User: A tyrosine sits among leucines and charged side chains on a largely helical surface of a Dorea protein, a type II toxin-antitoxin system antitoxin of the MqsA family. That surface is the site for a minibinder.

The target sequence is: MKDTYRKKEGFLTSSDIRNIREKYGISQSDLCMLLGWGGKTITRYESHQVQDKAHDTILKKIDQDLEWFLSLLNDAKDNISSEAYRKYLETATTLYEEDQGLSRLCLRRRKIF

The starting binder is: MSKEERLEIEAKIAEEAAERFLDIAVKSDDVVIALRAKTEADKIIEAIFDSMSDEDLLKMYREGKLGPILEAVMEALVEEYKRENQ

How should I read what follows?

Advisor: Every structure and outcome here is a model's prediction, plausible but untested by experiment. Each candidate mutates the binder and is compared with the incumbent, the best design so far.

User: In the binder's second helix, Leu35 rests against target Leu70, Thr93 and Tyr96. What does Leu35Phe do?

Advisor: It gives a better predicted binder, which becomes the incumbent. Phe35 keeps those contacts and reaches target Leu89 and Ala92, so the larger ring probably fills this mostly nonpolar patch more completely.

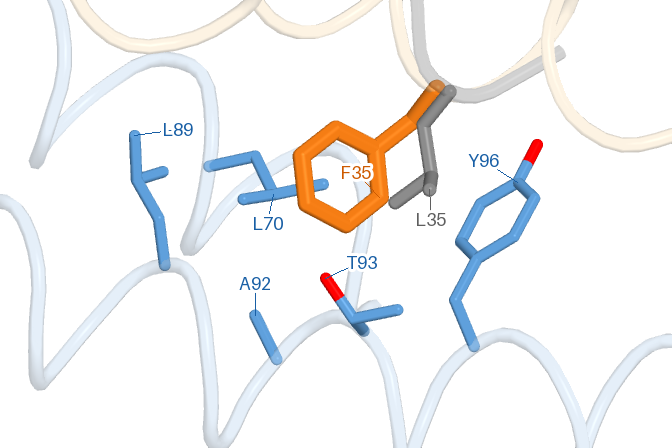
Leu35Phe beside target Leu70, Leu89, Ala92, Thr93 and Tyr96, with the old side chain gray, the new one orange and target residues blue. Throughout, dashed lines are the polar contacts of just the one model drawn; the text counts only contacts that most of the models share.

User: Further along that helix, Phe49 lies against target Leu105. What about Phe49Ala?

Advisor: It is predicted to be tolerated, with no real gain, so the incumbent stays. Ala49 has no steady target contact, suggesting that the ring contributes little.

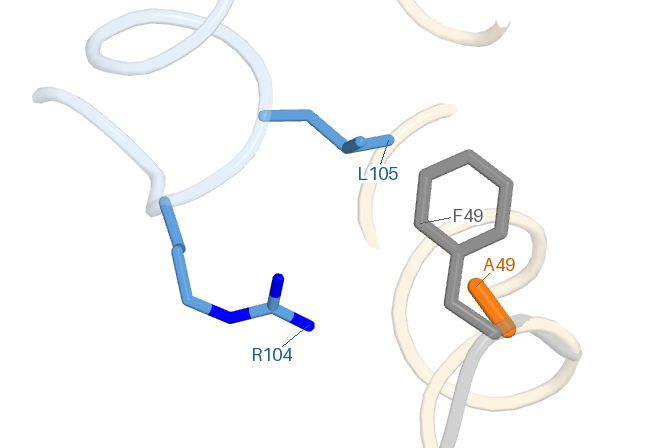
Phe49Ala with target Arg104 and Leu105.

User: In the first helix, Leu7 meets target Arg108 and Phe113, while Glu8 has no steady partner. And Leu7Met with Glu8Leu?

Advisor: The modelled interface is about as good as before, and the pair is not kept. Met7 makes the same contacts as leucine, and Leu8 finds no partner either.

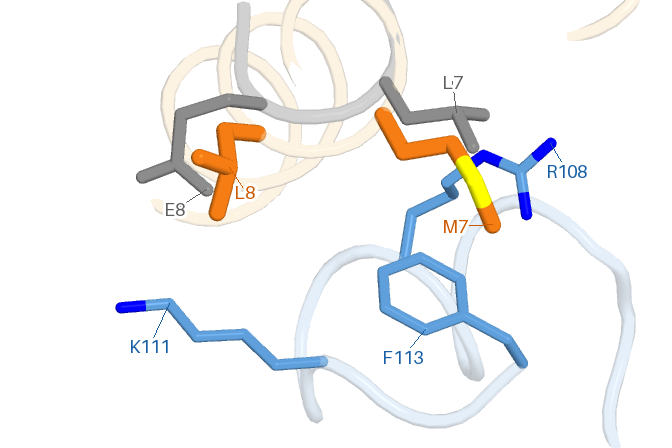
Leu7Met and Glu8Leu with target Arg108, Lys111 and Phe113.

User: Ala11 grazes target Arg108 and Arg109, and Glu15 grazes Arg109 and Lys111. What follows from Ala11Gly with Glu15Leu?

Advisor: This candidate is far less likely to bind, by the model. The binder adopts a different pose, with neither new residue steadily touching the target. Glycine may loosen the helix, but the two effects cannot be separated.

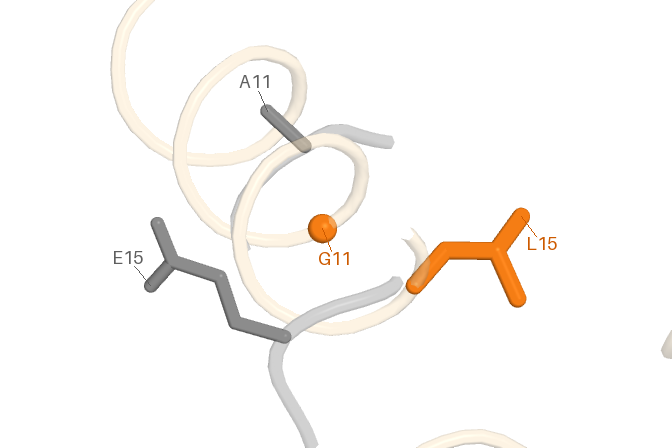
Ala11Gly and Glu15Leu, with the old binder laid onto the new pose and no target residue near enough to draw.

User: What if Glu15, with those light contacts, changes alone, as Glu15Ala?

Advisor: The prediction hardly moves, and the incumbent stands. Ala15 still brushes target Arg109, so the glutamate's charge seems dispensable.

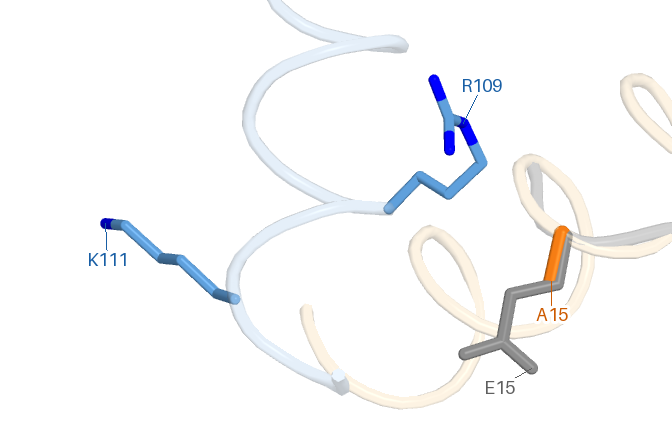
Glu15Ala with target Arg109 and Lys111.

User: Back at Leu7, against target Arg108 and Phe113, how does Leu7Phe fare?

Advisor: It is predicted to be neutral and is not adopted. Phe7 has the same partners, so this position appears to accept various sizeable nonpolar side chains.

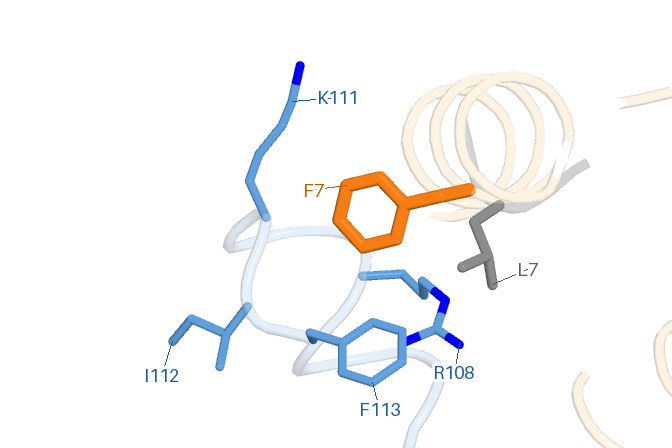
Leu7Phe with target Arg108, Lys111, Ile112 and Phe113.

User: Glu19 forms a salt bridge with target Arg86, near the like-charged Glu90, and Phe35 covers the patch around target Tyr96. What about Glu19Asp with Phe35Leu?

Advisor: The result is a poorer predicted binder. Asp19 keeps the bridge and is no longer close to Glu90, while Leu35 loses target Leu89 and Ala92. The lost packing is the likelier cause, though this pair cannot establish that.

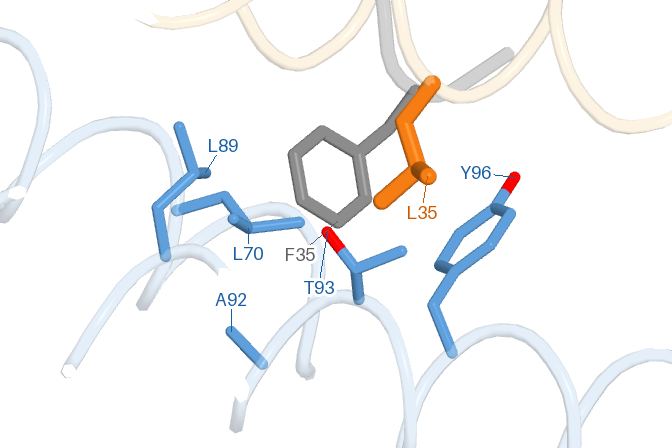
Phe35Leu with target Leu70, Leu89, Ala92, Thr93 and Tyr96.

User: In the first helix, Glu15 only skims target Arg109 and Lys111, and Ala25 skims Leu89. How do Glu15Met and Ala25Ile do together?

Advisor: The modelled interface improves, and this becomes the incumbent, still carrying Phe35. Met15 lies against target Arg109, whose side chain has a nonpolar stem, and Ile25 settles on Leu89, which binder Val26 now touches too. Both plausibly turn glancing contacts into real packing, but neither can be credited alone.

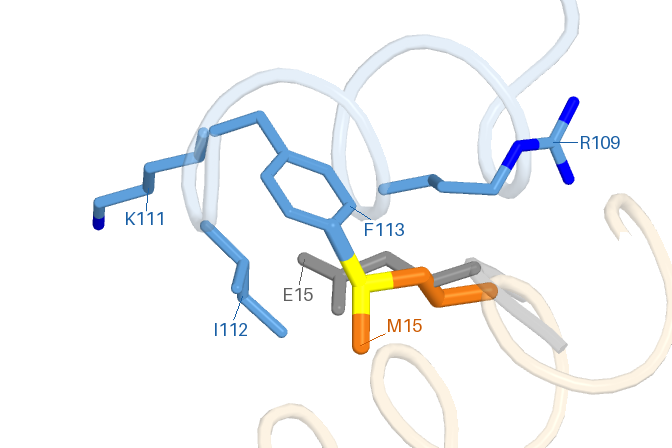
Glu15Met with target Arg109, Lys111, Ile112 and Phe113.

User: Phe35 still spans target Leu70, Leu89, Ala92, Thr93 and Tyr96. What does Phe35Leu do by itself?

Advisor: It is predicted to be damaging, so phenylalanine stays. Leu35 again misses Leu89 and Ala92, and binder Val32 loses target Leu70 and Ser71. This isolates the position and supports the idea that the patch suits the larger ring.

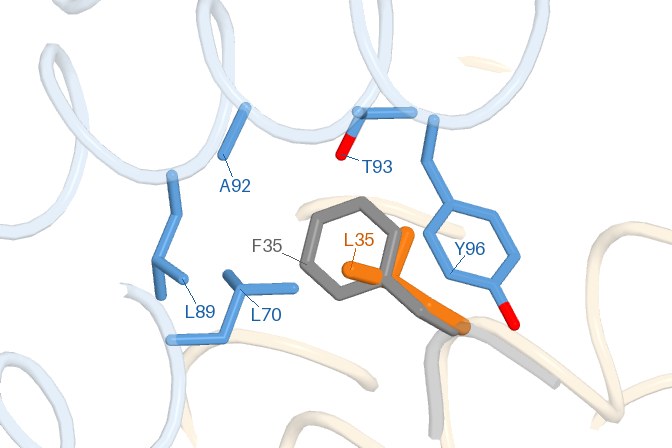
Phe35Leu with target Leu70, Leu89, Ala92, Thr93 and Tyr96.

User: Ala18, in the first helix, sits against target Arg109. And Ala18Asn?

Advisor: It is about as likely to bind, by the model, and the incumbent remains. Asn18 also rests on Arg109, apparently gaining nothing from its polar amide.

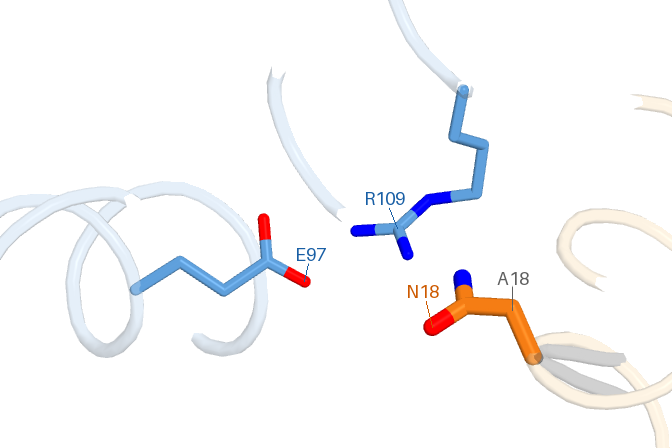
Ala18Asn with target Glu97 and Arg109.

User: Glu46, in the second helix, hydrogen-bonds to target Ser103 and the backbone of Arg104 and Leu105, and also leans on Leu105. What happens with Glu46Arg?

Advisor: The modelled interface deteriorates. Arg46 loses those bonds and only grazes target Cys106. A carboxylate can accept hydrogen bonds from backbone NH groups, whereas arginine cannot, and its positive charge probably suits this arginine-rich stretch poorly.

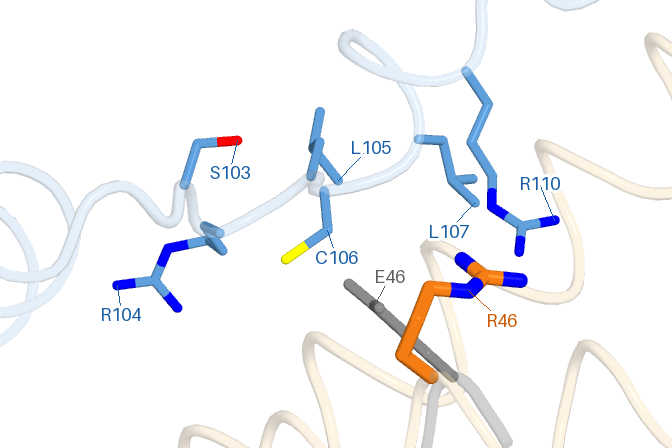
Glu46Arg with target Ser103, Arg104, Leu105 and Cys106.

User: Val26 contacts target Tyr85, Arg86 and Leu89, with a backbone hydrogen bond to Lys77. Asp42 touches target Leu105 and pairs with Arg109, near the like-charged Glu97. What about Val26Lys with Asp42Leu?

Advisor: This is a far poorer predicted binder, and the model cannot place it with confidence. There are no reliable new contacts to interpret. A positive charge near target Lys77 and Arg86 could be responsible, as could removing the acid beside Arg109.

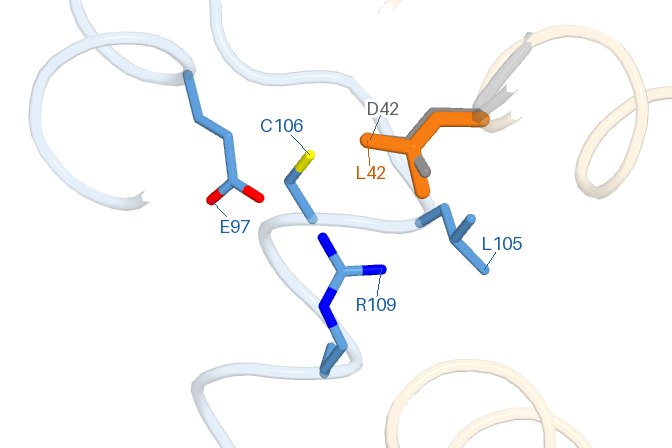
Asp42Leu with target Glu97, Leu105, Cys106 and Arg109, the variant laid onto the incumbent's pose.

User: Arg36, next to Phe35 in the binder, forms a salt bridge with target Glu67. How does Arg36Phe fare?

Advisor: It is predicted to be severely damaging. Phe36 only brushes target Glu67 and Tyr96, while binder Val32 loses target Leu70 and Ser71, and Phe35 loses Leu89. The salt bridge may hold this end of the helix in place for the neighbouring packing.

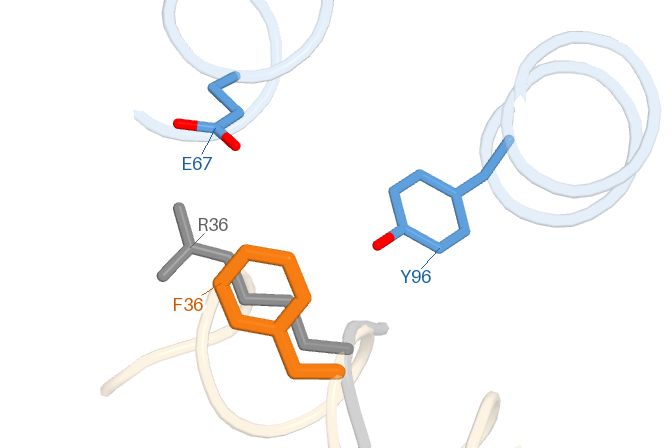
Arg36Phe with target Glu67 and Tyr96.

User: Asp29, in the loop between those helices, lightly touches target Asn74, and Asp42 has its contacts with target Leu105 and Arg109. What of Asp29Lys with Asp42Pro?

Advisor: The modelled interface deteriorates sharply. Lys29 makes a backbone hydrogen bond to Asn74, but Pro42 trades the aspartate's partners for target Phe113, and the first helix's contacts rearrange. Proline within a helix is a natural suspect, although it is not isolated here.

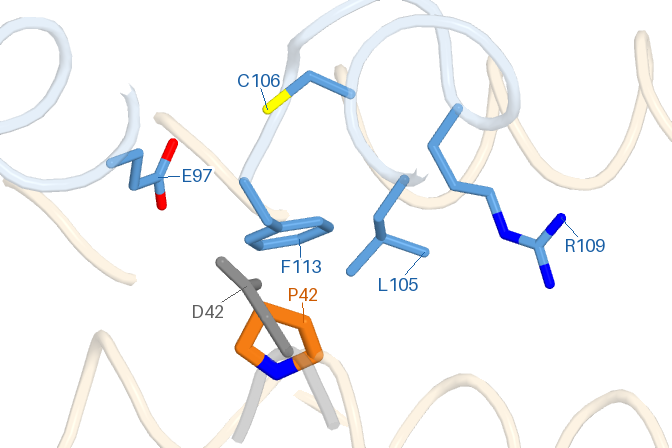
Asp42Pro with target Glu97, Leu105, Cys106, Arg109 and Phe113.

User: Glu10 has no steady target contact, and Ile45 lies on target Leu105. What do Glu10Gly and Ile45Ser do?

Advisor: They are predicted to be tolerated, without displacing the incumbent. Both new residues just graze Leu105. Binder Asp42 loses its bridge to target Arg109, and binder Glu46 loses its bond to Ser103 but pairs with Arg104, which may compensate.

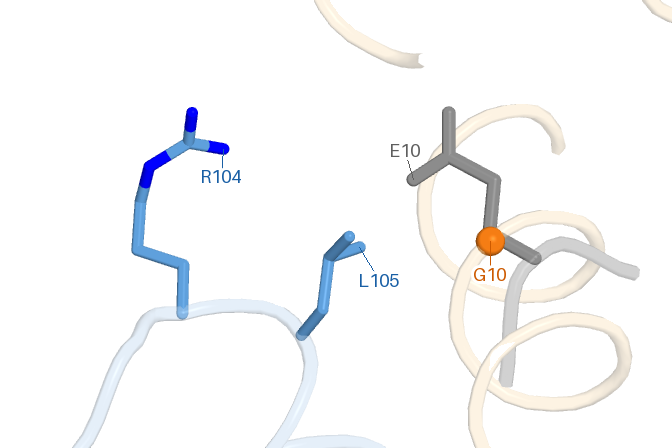
Glu10Gly with target Arg104 and Leu105.

User: Take Asp42 alone, touching target Leu105 and Arg109 and lying near Glu97. What about Asp42Gln?

Advisor: That candidate is less likely to bind, by the model. Gln42 hydrogen-bonds to Glu97 but gives up Leu105 and Arg109, and binder Ala18 also leaves Arg109. A short acid seems to fit best, consistent with the leucine and proline candidates. The salt bridge may not be the whole reason, since the previous candidate loses it without a net cost.

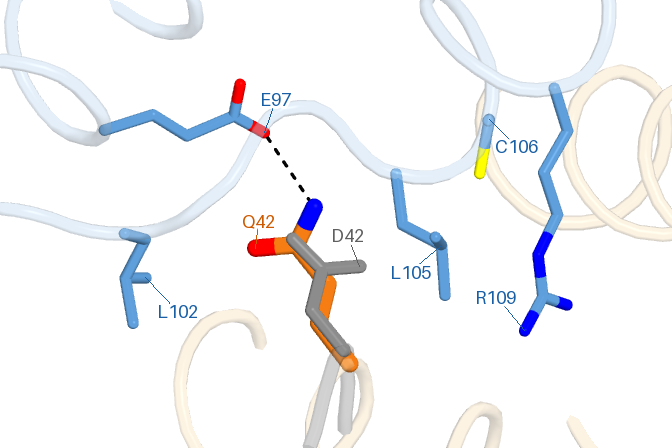
Asp42Gln with target Glu97, Leu102, Leu105, Cys106 and Arg109.

User: Returning to Arg36 and its bridge to target Glu67, what does Arg36Ile give?

Advisor: A poorer predicted binder, though the drop is smaller than with phenylalanine. Ile36 merely skims target Tyr96, and binder Val32 again loses Leu70 and Ser71. Both nonpolar replacements point to the value of the charge pair.

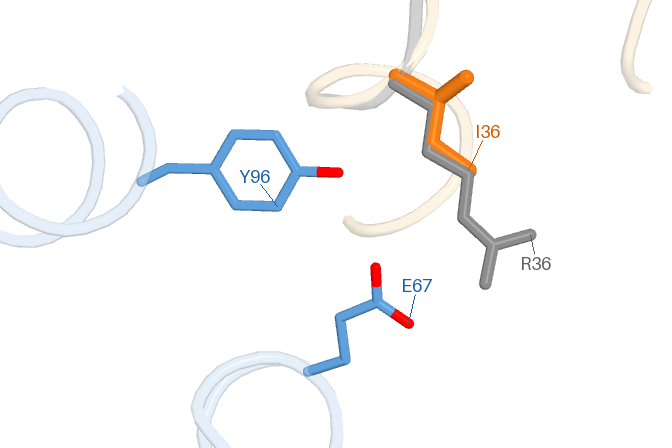
Arg36Ile with target Glu67 and Tyr96.

User: Glu4, early in the first helix, pairs with target Arg108, and Ile45 rests on target Leu105. And Glu4Tyr with Ile45Met?

Advisor: The modelled interface is essentially no better or worse, so the incumbent holds. Tyr4 has no steady partner and Met45 only grazes Leu105. Binder Glu46 and Phe49 take up contact with Arg108, perhaps offsetting the losses.

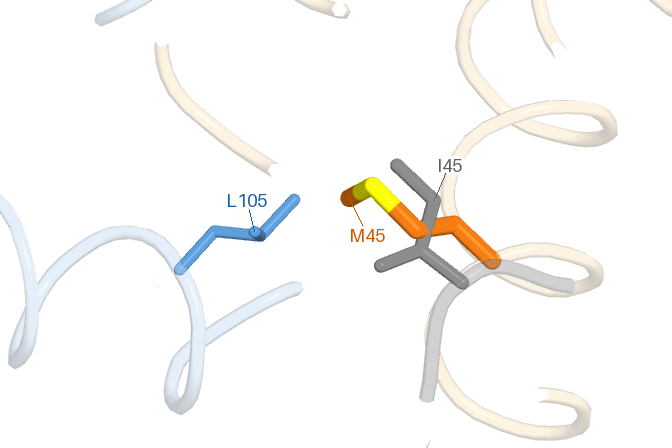
Ile45Met with target Leu105.

User: Which design is best overall?

Advisor: The one carrying Glu15Met, Ala25Ile and Leu35Phe. It is a far better predicted binder than the start, with a confidently modelled interface.

Its sequence is: MSKEERLEIEAKIAMEAAERFLDIIVKSDDVVIAFRAKTEADKIIEAIFDSMSDEDLLKMYREGKLGPILEAVMEALVEEYKRENQ

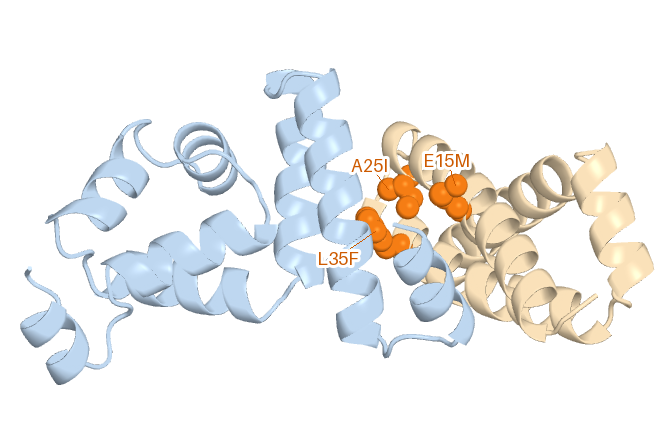
The whole final complex, with the target pale blue, the binder pale orange and the side chains that differ from the start as orange spheres.

User: So what does this target want from a binder?

Advisor: The predictions favor nonpolar packing flanked by matched charges. Binder position 35 does better with phenylalanine than leucine, covering target Leu70, Leu89, Ala92, Thr93 and Tyr96, with binder Val26, Val31 and Val32 packing nearby. Met15 against target Arg109 and Ile25 against Leu89 are favored as a pair.

Around that core, the model prefers binder Arg36 opposite target Glu67, Asp42 beside target Leu105 and Arg109, and Glu46 accepting hydrogen bonds from the backbone of target Arg104 and Leu105. Binder positions 4, 7, 8, 10, 18, 45 and 49 tolerate the substitutions tried.

The predictions argue against a nonpolar residue at 36, arginine at 46 and glutamine at 42. They also strongly disfavor Ala11Gly with Glu15Leu, Val26Lys with Asp42Leu, and Asp29Lys with Asp42Pro, although the blame within each pair remains uncertain.